Side-chain changes in a nanobody designed against an acyl carrier protein

The target was an acyl carrier protein from a Lentisphaerota bacterium: MTLEDKVKQIVVESLHSEESQVKLESSFVNDLGADSLDLAELMMNIEDAFKDHIDDNIPESDAEKFETVGSVVEFLRSKGVPEEVN

The starting binder was a nanobody (VHH): QVQLVESGGGVVQTGDSLMLSCTVSGHTSSIKAMGWFRQTPRKQREFVAAIFTIGGRTIYGNSVKGRFTVSRDNAKNMVYLRMNSLKPEDTAVYFCAVSERILYWMSKEEDYDYWGQGTQVTVSS

Residues are numbered sequentially along each chain, without an antibody numbering scheme. All structures and binding outcomes described here came from computational prediction, and none was measured.

The site combined a helical surface of the target, running from Ser36 to Asp48, with the loop from Asp56 to Pro59 and the helical residues just beyond it. It mixed nonpolar side chains, including Leu37, Ala40, Met43 and Met44, with acidic ones such as Glu41, Glu47, Asp48 and Glu60. The starting binder met it with Phe52 and Arg57 in CDR2, Lys65 in the framework, and Tyr104, Trp105, Ser107 and Lys108 in CDR3. Each candidate was made from the best design so far and compared with it.

1. Threonine in place of Ile102 and asparagine in place of Tyr104, both in CDR3, drew a predicted call of far worse. Ile102 had only grazed the target's Ser36, Leu37, Ala40 and Met44. Tyr104 had packed against Met43, Met44, Glu47, Ile58 and Ala63, with hydrogen bonds to Glu47 and the Ile58 backbone. The candidate had no reliable pose, so its new contacts could not be read. Losing the ring seemed the likelier cause, although the two substitutions were not separated here. The starting design was kept.

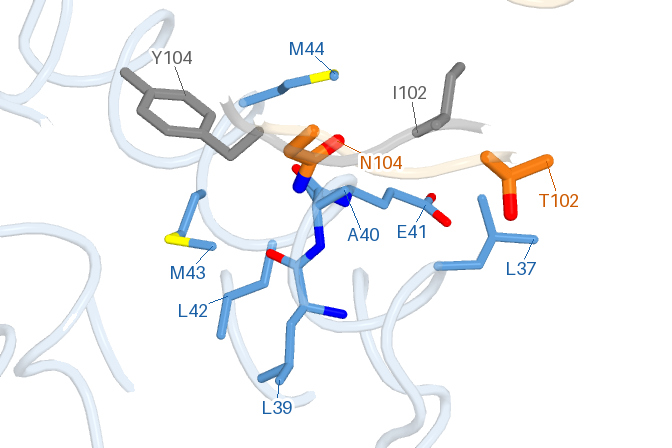
Asparagine for Tyr104 and threonine for Ile102, overlaid on the earlier pose near target Leu37, Ala40, Met43 and Met44, with old side chains gray, new ones orange and target residues blue. These views use one predicted model apiece and draw its polar contacts as dashes; a bond that most other predictions lack is treated as absent in the text.

2. For methionine in place of Ile102 with asparagine in place of Ser107, the affinity prediction was an improvement over the starting design. Met102 settled against the target's Leu37, Ala40, Glu41 and Met44, a surface that isoleucine had hardly reached. Asn107, also in CDR3, kept the hydrogen bond that serine had made to Glu60. The longer, more flexible methionine may have fitted the helix better, but neither substitution could be credited alone. Both were carried forward.

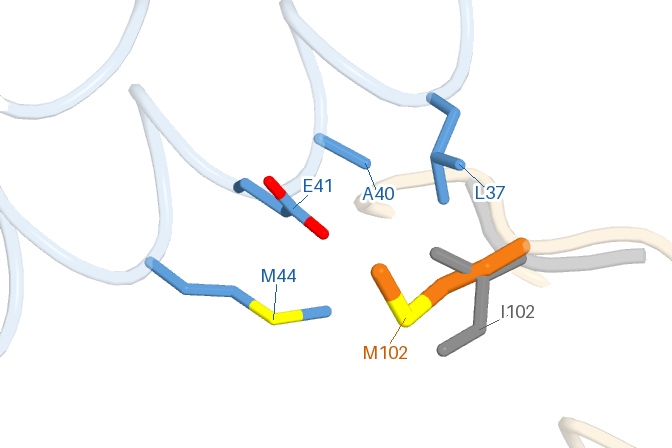
Methionine for Ile102, beside target Leu37, Ala40, Glu41 and Met44.

3. Valine in place of Phe52 together with lysine in place of Met102 probably impaired binding severely, according to the prediction. Phe52 had rested on the target's Met44, and Met102 had covered the neighboring patch around Leu37 and Ala40. No dependable pose emerged. Valine offered less surface than a ring, and lysine brought a charge to a mostly nonpolar contact, so either could have been responsible. Neither was kept.

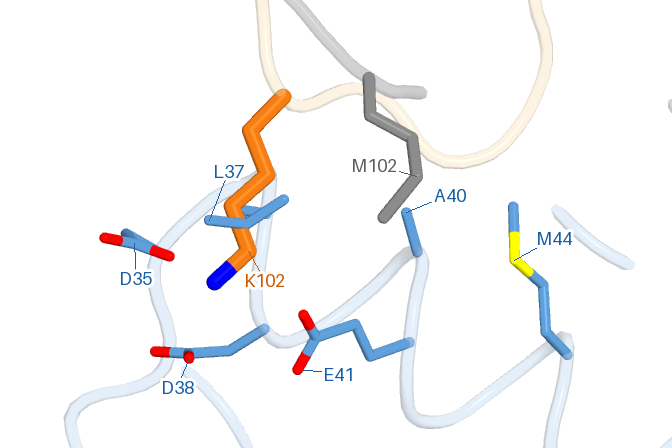
Lysine for Met102, overlaid on the earlier pose near target Leu37, Ala40, Glu41 and Met44.

4. As a result of tyrosine in place of Phe52, predicted affinity toward the target was gained. The new CDR2 ring lay on the target's Met44 as the old one had, preserving the generally favorable pairing of an aromatic ring with methionine. No hydrogen bond to the target appeared for the added hydroxyl, and the binder's Met102 lost its contact with Glu41, so the contacts did not explain the gain. Tyr52 joined Met102 and Asn107 in the best design so far.

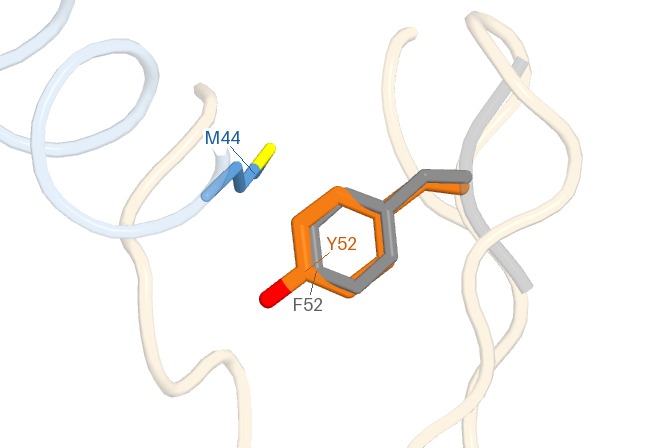
Tyrosine for Phe52, beside target Met44.

5. The variant with asparagine in place of Tyr52 lost much of its predicted affinity. Where tyrosine had lain against the target's Met44, asparagine supplied only a short, polar amide, and the complex could not be modelled with confidence. The position apparently needed a broader nonpolar face to cover the methionine. Tyr52 stayed.

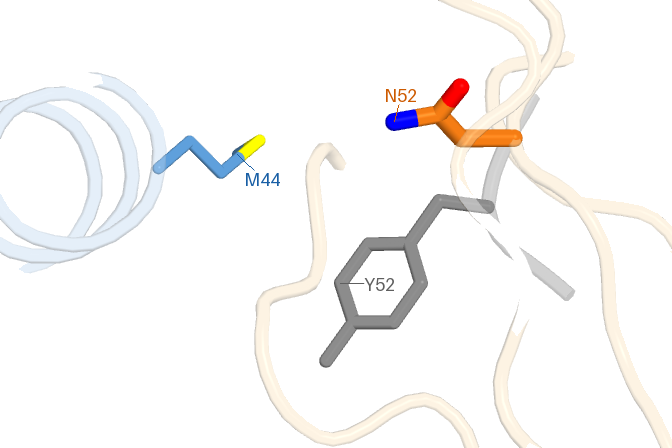
Asparagine for Tyr52, beside target Met44.

6. With asparagine in place of Tyr104 as the only substitution, the computed call was far worse, and no trustworthy pose was found. Tyrosine had linked the target's helix to its loop, packing from Met43 and Met44 across to Ile58 and Ala63 while hydrogen bonding to Glu47 and the Ile58 backbone. Asparagine can form hydrogen bonds, but presumably lacked the reach and bulk for this job. This substitution was therefore sufficient for a loss like that of the first candidate, which left threonine at 102 unjudged. Tyr104 was retained.

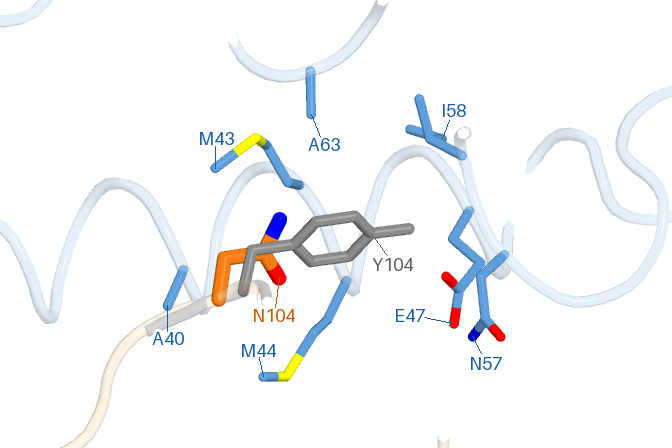
Asparagine for Tyr104, overlaid on the earlier pose near target Met43, Met44, Glu47 and Ile58.

7. Glutamate in place of Tyr52 was annotated as a steep decline in predicted affinity from the best design so far. The ring that had covered the target's Met44 was gone, and the binder had no well-defined placement. A carboxylate is a poor partner for methionine and may also have been repelled by the acidic helix. Neutral asparagine had fared badly too, however, so charge was not needed to explain the loss. The candidate was dropped.

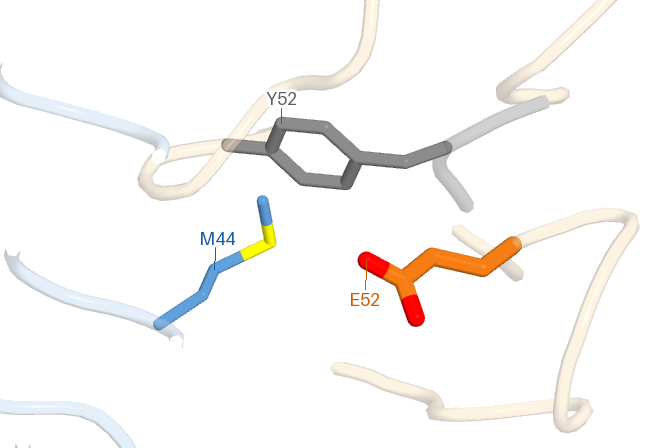
Glutamate for Tyr52, beside target Met44.

8. Tyrosine in place of Trp105, in CDR3, was predicted to impair binding, though without the collapse seen in the previous candidate. Like tryptophan, it hydrogen bonded to the backbone of the target's Ile58 and packed against Pro59 and Glu60. The binder's Met102 even regained its contact with Glu41. These contacts did not account for the decline, although the larger indole may have covered the loop more fully. Trp105 remained.

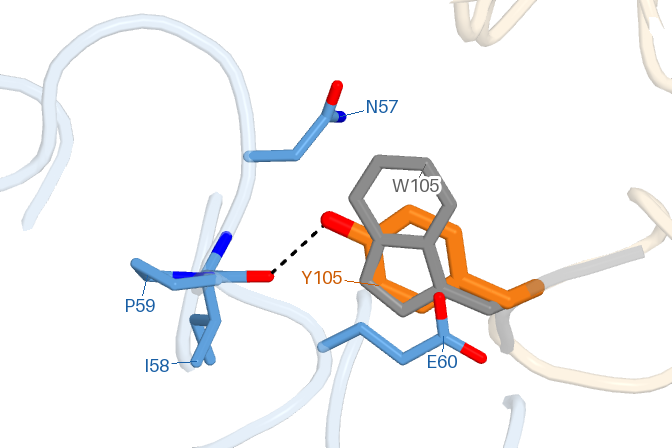
Tyrosine for Trp105, beside target Asn57, Ile58, Pro59 and Glu60.

9. With tyrosine in place of Asn107, a great deal of computed affinity was lost. Asparagine, like serine before it, had hydrogen bonded to the target's Glu60, whereas this candidate yielded no reliable pose. Tyrosine can also donate a hydrogen bond, but its hydroxyl sits at the far end of a rigid ring. The position seemed to suit a compact donor, and Asn107 was kept.

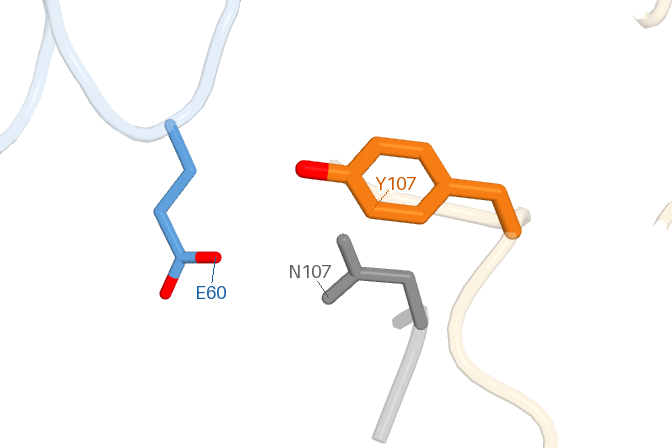
Tyrosine for Asn107, beside target Glu60.

10. The variant with isoleucine in place of Arg57, in CDR2, suffered a large loss of predicted affinity. Arginine had done two jobs, packing against the target's Met44 and forming a salt bridge with Glu47. Isoleucine is nonpolar enough for the first, but it is shorter and has no charge for the second. With no convincing pose to inspect, the loss of both reach and charge was a plausible explanation. Arg57 stayed.

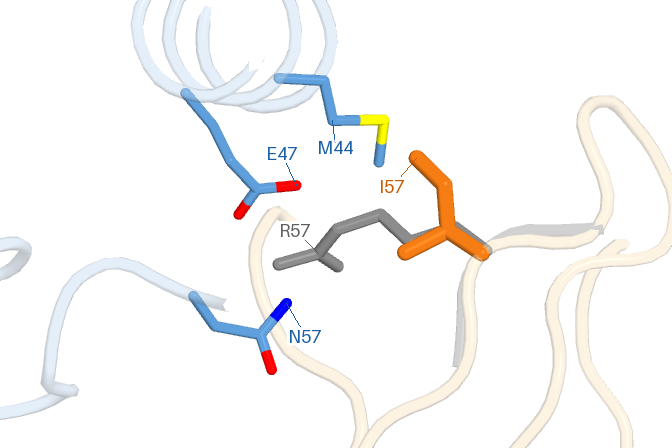
Isoleucine for Arg57, overlaid on the earlier pose near target Met44, Glu47 and Asn57.

11. Histidine in place of Tyr104 received a predicted call of far worse. It kept an aromatic ring at this position, yet the complex had no dependable arrangement. The smaller, more polar imidazole probably could not both fill the space among the target's Met43, Met44 and Ile58 and reproduce tyrosine's hydrogen bonds to Glu47 and the Ile58 backbone. Aromatic character alone did not appear to suffice, and the substitution was discarded.

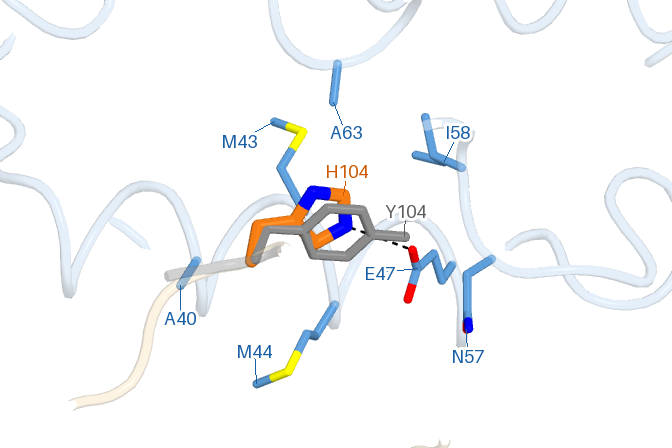
Histidine for Tyr104, beside target Met43, Met44, Glu47, Ile58 and neighbors.

12. For tryptophan in place of Tyr52 with serine in place of Arg57, the affinity prediction fell far below the best design so far. Both original residues had packed on the target's Met44, and Arg57 had also paired with Glu47. No credible pose remained. Removing the arginine had already been costly with isoleucine and might have explained this result too, so the candidate did not settle whether position 52 could hold tryptophan. Neither substitution was adopted.

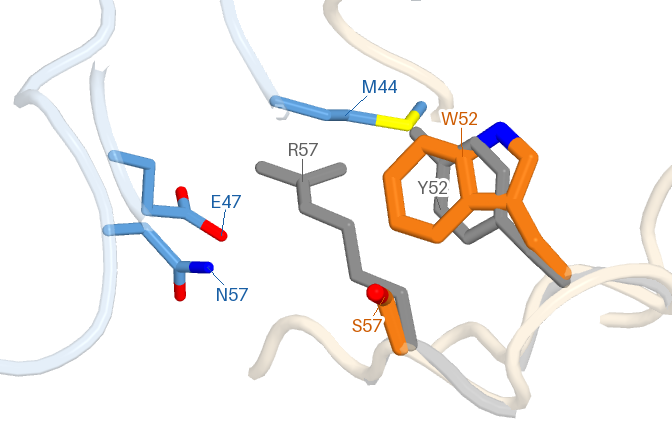
Serine for Arg57 and tryptophan for Tyr52, overlaid on the earlier pose near target Met44, Glu47 and Asn57.

13. Arginine in place of Tyr104 with glutamine in place of Asn107 was predicted to weaken binding greatly. The pose was too uncertain to show what replaced tyrosine's packing and hydrogen bonds, or asparagine's bond to the target's Glu60. Arginine might in principle pair with Glu47, but it would be a poor stand-in for a ring among nonpolar side chains. That inference fitted the other replacements at 104, while the effect of the longer amide at 107 remained unknown. Both were set aside.

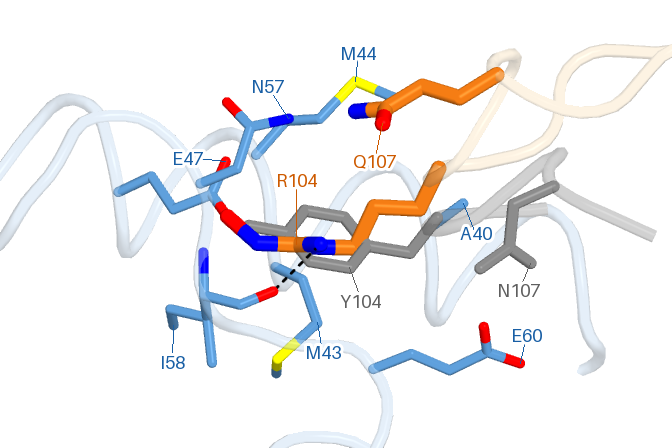
Arginine for Tyr104 and glutamine for Asn107, beside target Met43, Met44, Glu47, Ile58 and Glu60.

14. As a result of arginine in place of Ile54, in CDR2, modelled affinity rose. Isoleucine had made no consistent contact with the target. Arg54 formed salt bridges with Glu41 and Asp48, hydrogen bonded to Asn45 and packed against Met44. Its length and positive charge appeared well matched to this face of the helix, where acidic residues flank the methionine, and it occupied a position that had no steady interaction to lose. Arg54 was carried forward alongside Tyr52, Met102 and Asn107.

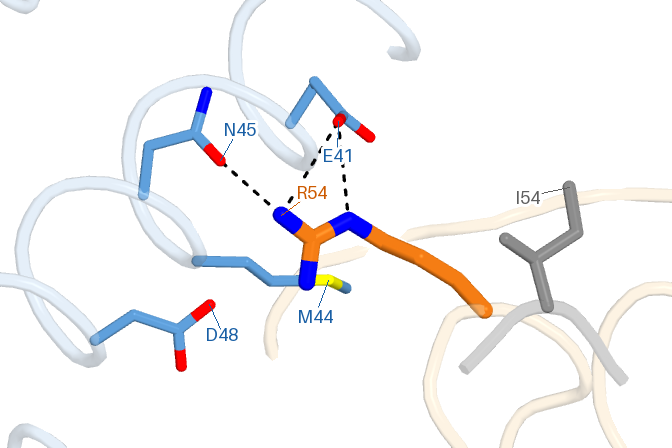
Arginine for Ile54, beside target Glu41, Met44, Asn45 and Asp48.

15. The variant with valine in place of Tyr52 and isoleucine in place of Leu103 lost much of its expected affinity and had no reliable pose. Tyr52 had covered the target's Met44, while Leu103, in CDR3, had only brushed Ser36, Ala40 and Met44. Losing the ring was consistent with earlier results at 52, but isoleucine's branching near the backbone could also have disturbed CDR3. The two effects could not be separated, and the design with Arg54 stood.

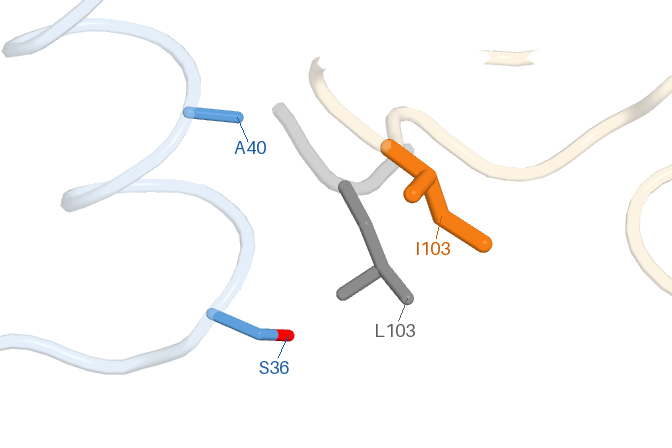
Isoleucine for Leu103, beside target Ser36 and Ala40.

16. Alanine in place of Thr58 with isoleucine in place of Leu103 drew a computed call of far worse. Thr58, in CDR2, had made a backbone hydrogen bond with the target's Asn57, and Leu103 had made only glancing contacts. These modest interactions did not readily explain why the candidate lacked a dependable pose. A change in loop shape was possible, and isoleucine at 103 had now appeared in two poor candidates, though never alone. Thr58 and Leu103 were retained.

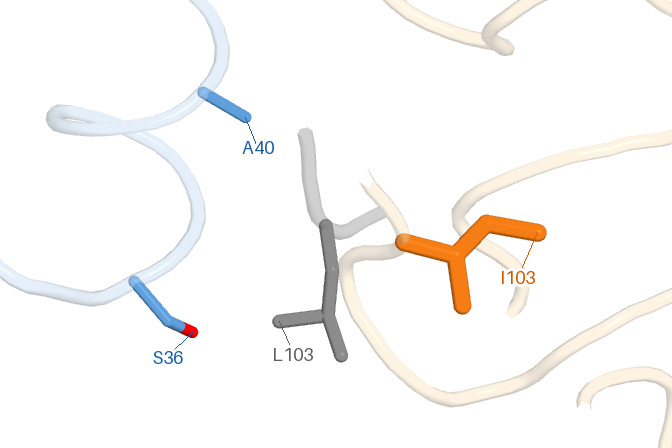
Isoleucine for Leu103, shown with target Ser36 and Ala40.

17. Histidine in place of Tyr52 was annotated as a large decline in predicted affinity from the best design so far. Tyrosine's packing on the target's Met44 gave way to a complex that could not be placed with confidence. Since phenylalanine had supported the interface and asparagine, glutamate and histidine had not, the position seemed to need a sizeable, largely nonpolar ring. Tyr52 was kept.

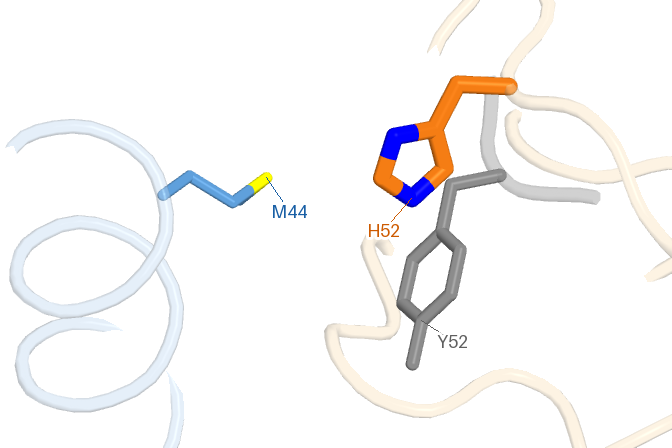
Histidine for Tyr52, beside target Met44.

The best design overall was candidate 14, with tyrosine in place of Phe52, arginine in place of Ile54, methionine in place of Ile102 and asparagine in place of Ser107. It was predicted to bind far better than the starting design, and its interface was modelled with confidence.

Its sequence was: QVQLVESGGGVVQTGDSLMLSCTVSGHTSSIKAMGWFRQTPRKQREFVAAIYTRGGRTIYGNSVKGRFTVSRDNAKNMVYLRMNSLKPEDTAVYFCAVSERMLYWMNKEEDYDYWGQGTQVTVSS

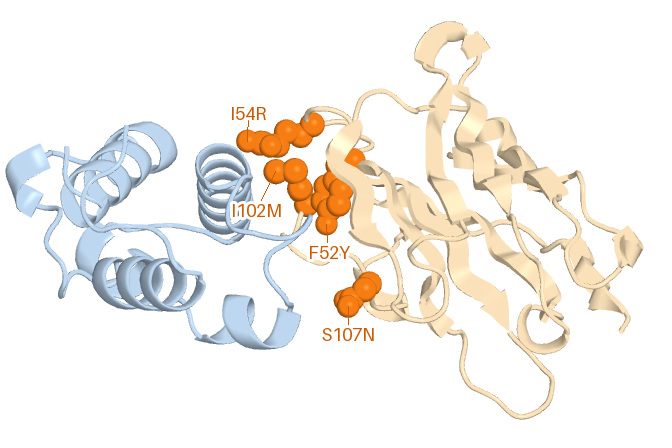
The whole final complex, with the target pale blue, the binder pale orange and the side chains that differ from the start as orange spheres.

The predictions favored a binder that surrounded the target's Met44 with packing side chains and met the nearby acids with positive charges. Tyrosine at binder position 104 made the broadest set of contacts, joining the helix to the loop. Position 52 favored tyrosine over phenylalanine against Met44, and methionine at 102, introduced together with Asn107, covered Leu37 and Ala40. Arginines at 54 and 57 each combined packing on Met44 with salt bridges, the first to Glu41 and Asp48 and the second to Glu47.

Along the target's loop, the predictions preferred tryptophan to tyrosine at 105 and a compact hydrogen-bond donor at 107 facing Glu60. The binder's Lys65 paired with Asp56, and Lys108 paired with Glu60 in the final model, having begun at Glu64, though neither lysine was varied. The changes to avoid, on these predictions, were smaller polar or acidic residues at 52, any of the tested replacements for Tyr104, loss of the long basic side chain at 57, and a bulky ring at 107. Substitutions seen only in poorly faring pairs, including those at 58 and 103, remained unresolved individually.